# Mutating a minibinder against a universal stress protein

The target is a universal stress protein from Pedobacter sp., or possibly one domain of it. The site spans a helical face and the strands beside it, mixing hydrophobic and charged side chains.

Target sequence: MHKESTIKLIDGKFNATDAAEILFSVLDAKIRFHNIQIMSVSERFNGSTLDHEKRLGELEKSKKLVAALIVQAKNDDCEIVINSTVSLMID

Starting binder, 76 residues: NNIDTNNAKAAKIAAEAGVLLEILLEEASDSDDPDDKERYLSVAESLIEGLENAKSVDDLQSAYESASSSLEKIRQ

Every structure and binding outcome here comes from computer prediction, and none is measured. Each step mutates the parent, meaning the best design so far.

1. What's the verdict on A to D at position 8 with I to L at position 48? Binder A8 rests against target F14 and D18, and binder I48 against target I7 and L88. Unfavourable: predicted binding weakens, and the binder has no reliable placement. An aspartate beside target D18 may be repelled, though the leucine could also contribute.

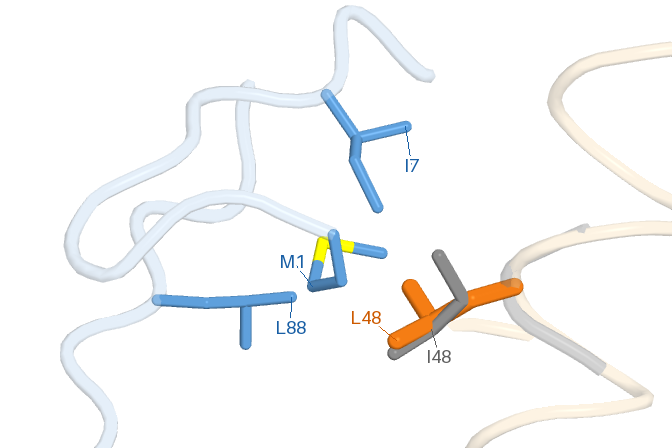
I to L at position 48, overlaid on the parent's pose near target I7 and L88, with the old side chain gray, the new one orange and target residues blue. Only one of the repeated predictions is pictured each time, with dashes for its possible hydrogen bonds; the discussion ignores those that don't recur across predictions.

2. Do A to P at position 11 and L to E at position 51 hurt binding? Binder A11 nestles among target I10, F14 and I22, while binder L51 grazes target L9. Yes, predicted binding suffers, and the pose becomes uncertain. Proline may disrupt the first helix, and glutamate puts a charge in a hydrophobic spot.

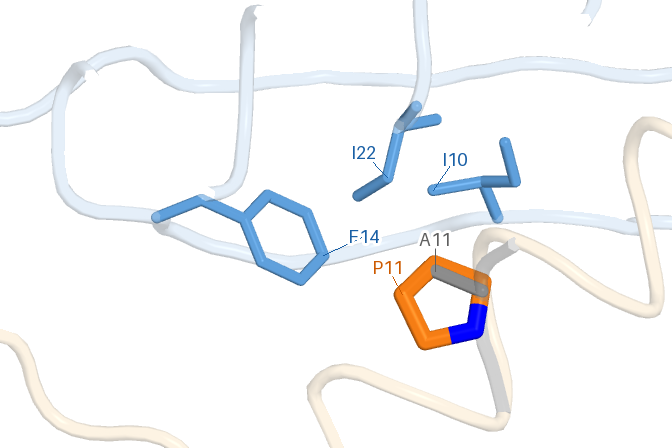
A to P at position 11, overlaid on the parent's pose near target I10, F14 and I22.

3. With K to F at position 12 and V to I at position 19, is binding tightened or loosened? Binder K12 forms a salt bridge with target E21, and binder V19 lies against target V26, A29 and K30. Loosened, the prediction suggests, with no dependable pose. Phenylalanine cannot keep the salt bridge, and isoleucine may crowd the target helix.

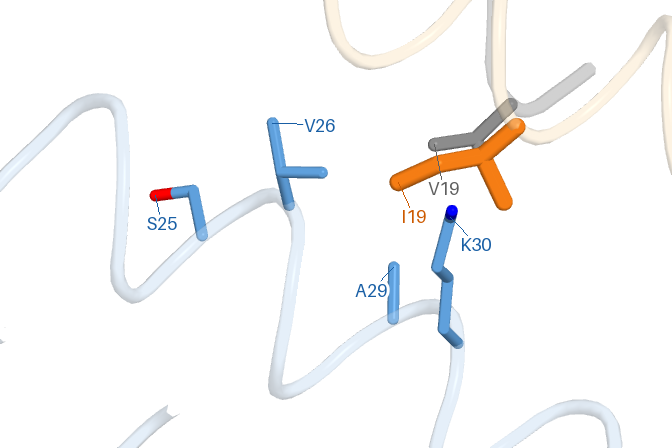
V to I at position 19, with target S25, V26, A29 and K30.

4. What's the verdict on A to M at position 15 with V to F at position 19? Binder A15 touches target I10, and binder V19 meets target V26, A29 and K30. Unfavourable, with weaker modelled binding and no clear docking position. Both mutations add bulk, which plausibly holds the helix away from the target.

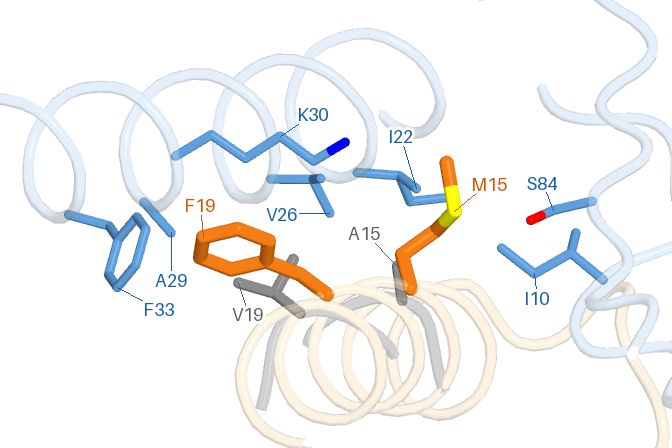
A to M at position 15 and V to F at position 19, with target I10, V26, A29 and K30.

5. Do E to I at position 26 and L to V at position 51 hurt binding? Binder E26 leans on target F33, and binder L51 brushes target L9. No, predicted binding is essentially unchanged, and the parent stays. The new residues keep those contacts, and binder E52 now reaches target I7. Position 26 apparently does not need its charge.

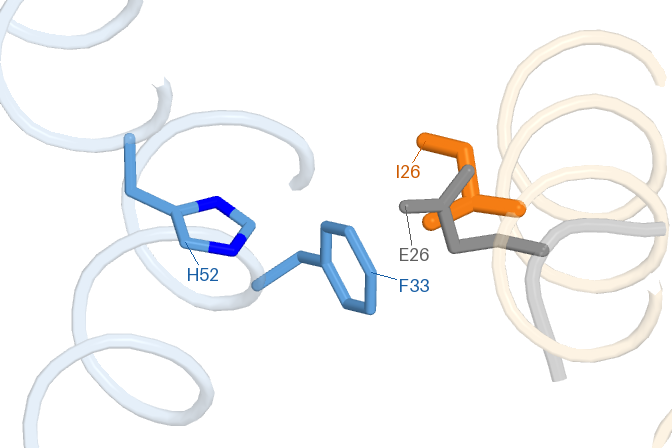
E to I at position 26, with target F33 and H52.

6. With A to S at position 11 and A to M at position 15, is binding tightened or loosened? Binder A11 sits among target I10, F14 and I22, and binder A15 also meets target I10. Loosened, by the look of the model, which finds no trustworthy pose. Methionine 15 has now featured in two setbacks, suggesting limited room, but serine's hydroxyl may also suit this greasy patch poorly.

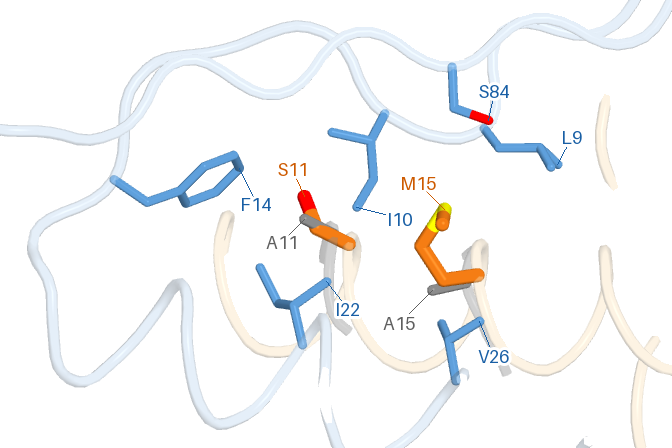
A to S at position 11 and A to M at position 15, with target I10, F14 and I22.

7. What's the verdict on A to P at position 8 with E to M at position 45? Binder A8 contacts target F14 and D18, while binder E45 has no lasting target contact. Favourable: predicted binding improves, and this becomes the parent. Binder P8 keeps alanine's partners, binder M45 makes no consistent contact, and binder T5 gains one with target I10. Proline often suits the start of a helix and may steady this one, although methionine could help indirectly.

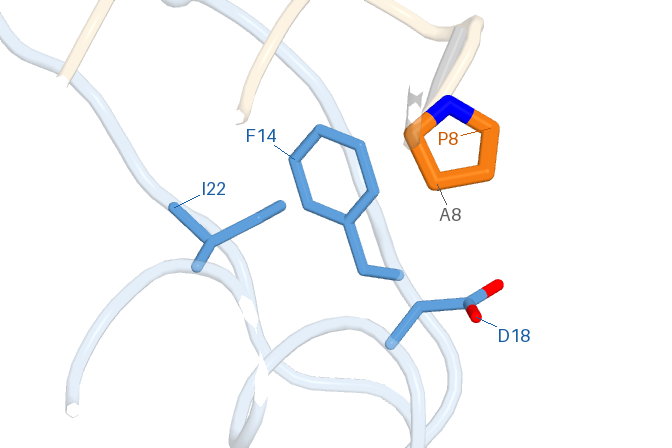
A to P at position 8, with target F14, D18 and I22.

8. Do E to N at position 22 and E to L at position 52 hurt binding? Binder E22 makes a salt bridge with target K30, and binder E52 skims target I7. Yes, predicted binding drops sharply, leaving no convincing pose. Losing the salt bridge is a likely cause, though the leucine's effect cannot be separated.

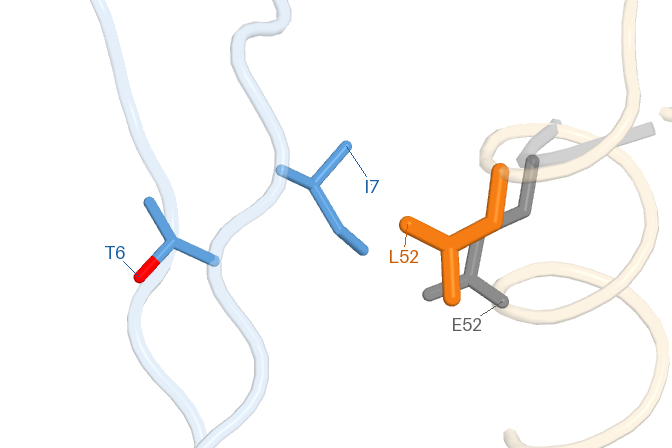
E to L at position 52, with target T6 and I7.

9. With V to K at position 19 and L to V at position 51, is binding tightened or loosened? Binder V19 fits against target V26, A29 and K30, and binder L51 only just reaches target L9. Greatly loosened, according to the prediction, and the placement is unresolved. Valine 51 was tolerated in step 5, so suspicion falls on lysine, which brings a long, positive side chain toward target K30.

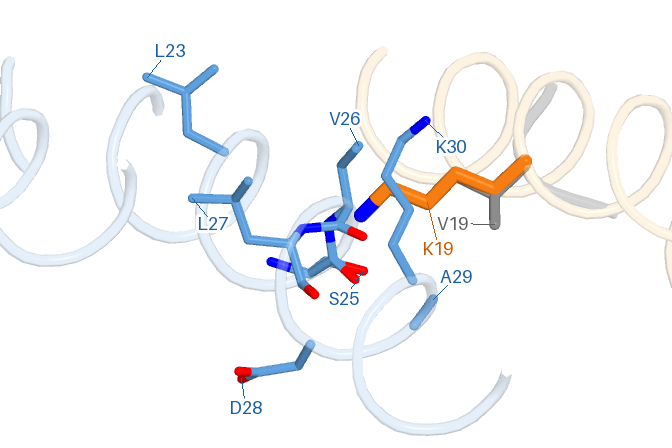
V to K at position 19, overlaid on the parent's pose near target V26, A29 and K30.

10. What's the verdict on I to N at position 23 with E to L at position 27? Binder I23 rests on target F33, while binder E27 lightly touches target F33 and Q37. Favourable: modelled binding improves, and both mutations carry forward. Binder N23 and L27 each lie against target F33. Leucine is a natural partner for an aromatic ring and may explain the gain, but neither mutation is tested alone.

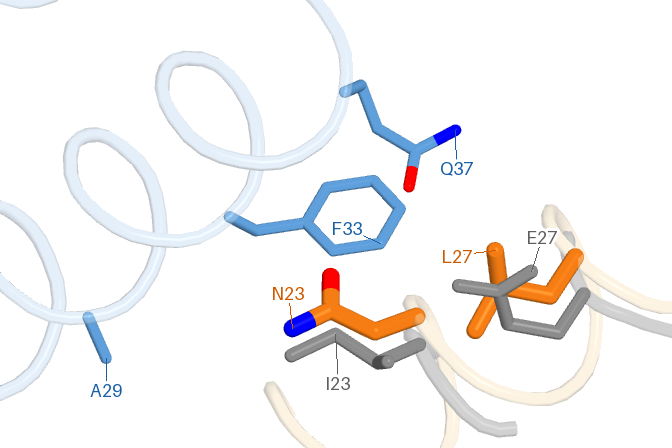
I to N at position 23 and E to L at position 27, with target A29, F33 and Q37.

11. Do N to S at position 6 and E to L at position 16 hurt binding? Binder N6, in a loop, hydrogen bonds to the backbone of target K13, and binder E16 hydrogen bonds to target S25. No, they help predicted binding, giving a new parent. Binder S6 only grazes target residues D11 through F14, while binder L16 sits against target S25. Neither hydrogen bond seems essential, perhaps because water can satisfy the same groups.

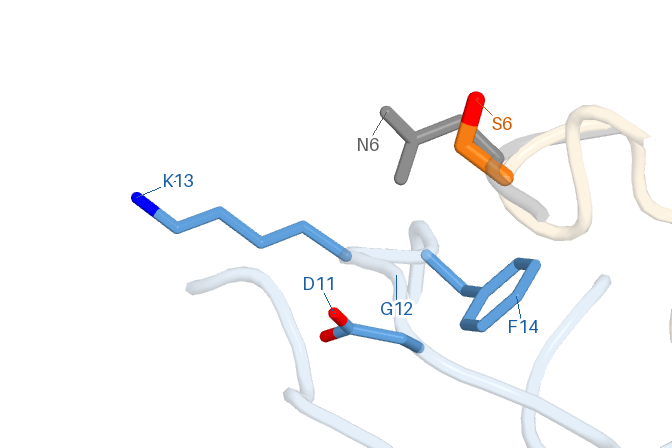
N to S at position 6, with target D11, G12, K13 and F14.

12. With P to E at position 8 and V to T at position 19, is binding tightened or loosened? Binder P8 lies on target F14 and D18, and binder V19 on target V26, A29 and K30. Much looser, in the model. Binder E8 touches target D18 and I22, leaves F14, and puts its negative charge near target D18 and E21. Binder T19 loses target V26. Charge repulsion would echo step 1, and poorer hydrophobic contact may add to it.

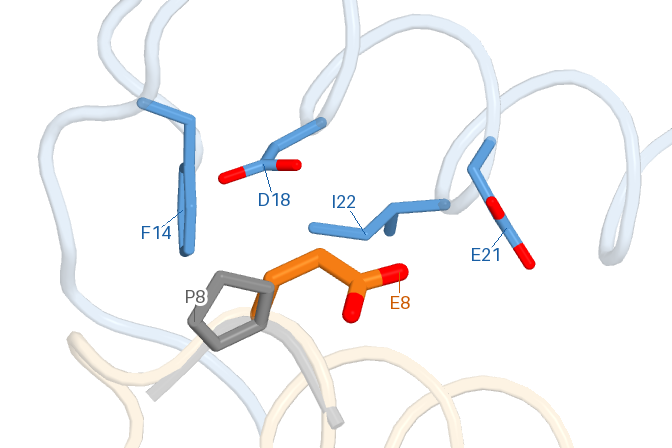
P to E at position 8, with target F14, D18, E21 and I22.

13. What's the verdict on A to L at position 14 with S to A at position 70? Binder A14 touches target L9, while binder S70 makes no stable target contact. Strongly unfavourable for predicted binding. Binder L14 still meets target L9 and binder A70 stays unengaged, but binder T5 loses target L9 and binder A11 loses target I22. The larger leucine may wedge the surfaces apart.

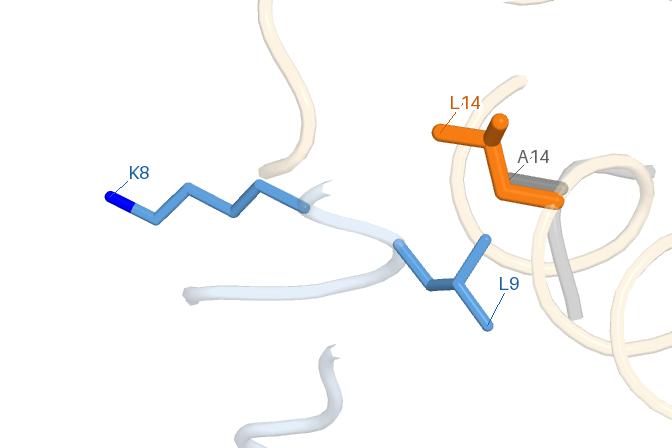
A to L at position 14, with target K8 and L9.

14. Do T to S at position 5 and S to A at position 70 hurt binding? Binder T5 contacts target L9 and I10 and hydrogen bonds to the backbone of target D11, while binder S70 has no regular partner. No, computed binding is about the same, so the parent is kept. Binder S5 retains the hydrogen bond and target I10, but not L9, and binder A11 again loses target I22. This points to leucine 14 as the problem in step 13, although those lost contacts alone don't explain that drop.

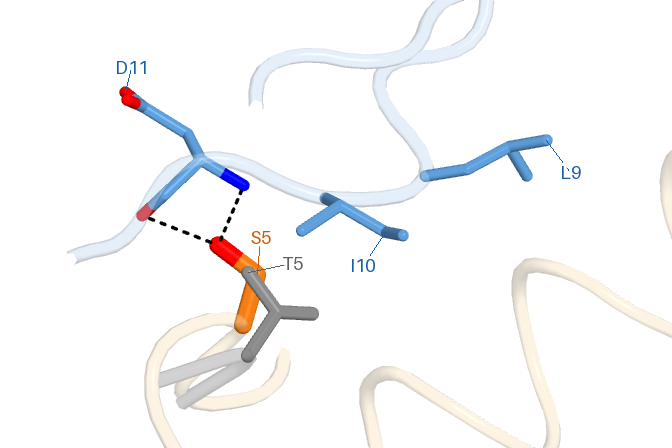
T to S at position 5, with target L9, I10 and D11.

15. With E to K at position 22 and L to F at position 51, is binding tightened or loosened? Binder E22 pairs with target K30, and binder L51 brushes target I7 and L9. Severely loosened, the model suggests, with no credible pose. Lysine swaps an attraction to target K30 for likely repulsion, consistent with step 8, and phenylalanine may be too bulky as well.

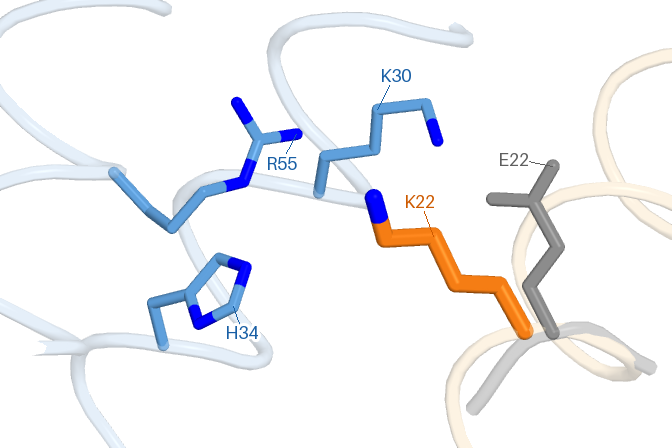
E to K at position 22, overlaid on the parent's pose near target K30, H34 and R55.

16. What's the verdict on V to F at position 19 with N to I at position 23? Binder V19 contacts target V26, A29 and K30, and binder N23 contacts target F33. Unfavourable, with far weaker predicted binding. Binder F19 trades target V26 for F33, and binder I23 touches that same ring, but binder L27 loses it. Since isoleucine 23 was present in earlier parents, the oversized phenylalanine is the likelier cause.

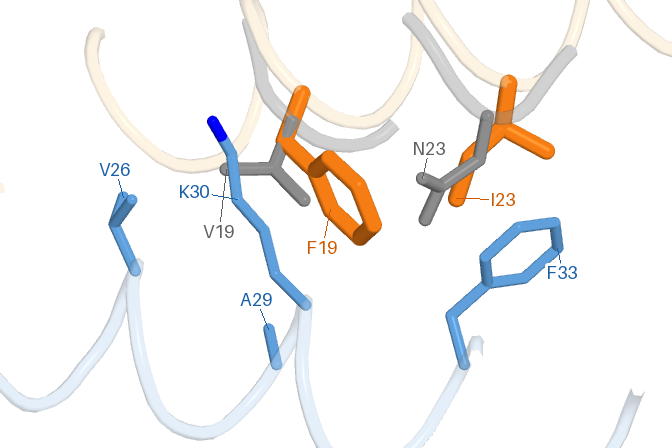
V to F at position 19 and N to I at position 23, with target V26, A29, K30 and F33.

17. Do K to Q at position 12 and L to M at position 16 hurt binding? Binder K12 holds its salt bridge to target E21, and binder L16 rests on target S25. Yes, they hurt predicted binding. Binder Q12 hydrogen bonds to target S25, binder M16 touches target S25 and A29, and binder A11 loses target I22. The new contacts probably fail to make up for the salt bridge, which step 3 also removed.

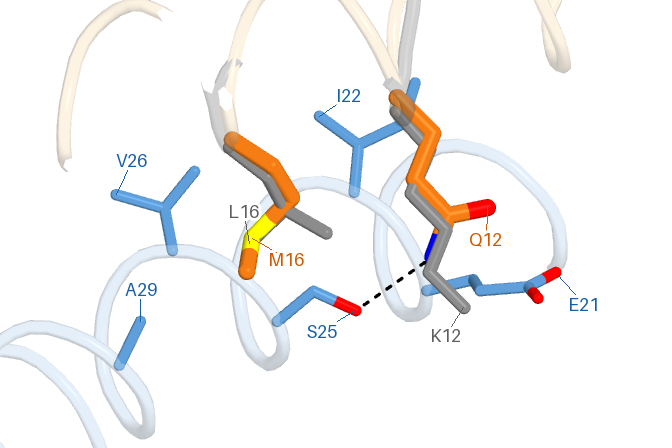
K to Q at position 12 and L to M at position 16, with target E21, S25 and A29.

The best design overall comes from step 11 and carries the mutations from steps 7, 10 and 11: binder S6, P8, L16, N23, L27 and M45. Its predicted binding is far better than the starting design's, and its interface is modelled with confidence.

Final binder: NNIDTSNPKAAKIAALAGVLLENLLELASDSDDPDDKERYLSVAMSLIEGLENAKSVDDLQSAYESASSSLEKIRQ

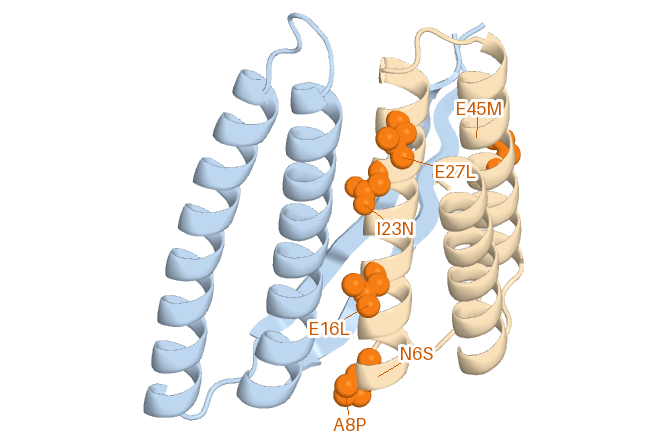
The final complex, with the target pale blue, the binder pale orange and side chains that differ from the start as orange spheres.

So what does this target want? Mutations came in pairs, so single-position preferences are inferences. The predictions favor a closely fitting first helix with small hydrophobic residues: binder A11, A14 and A15 against the patch around target L9, I10, F14 and I22, and binder V19 against target V26, A29 and K30. They also favor two salt bridges, binder K12 to target E21 and binder E22 to target K30.

Along the same helix, the favored binder has P8 beside target F14, L16 on target S25, and N23 and L27 on target F33, where position 26 accepts glutamate or isoleucine. Elsewhere, threonine or serine at binder position 5 hydrogen bonds to the target backbone, and binder I48 covers target I7 and L88.

The predictions argue against an acidic residue at binder position 8, proline or serine at 11, extra bulk at 14 or 15, and giving up either salt bridge. Valine at 19 looks worth keeping, as every design with a larger, polar or charged replacement fares worse.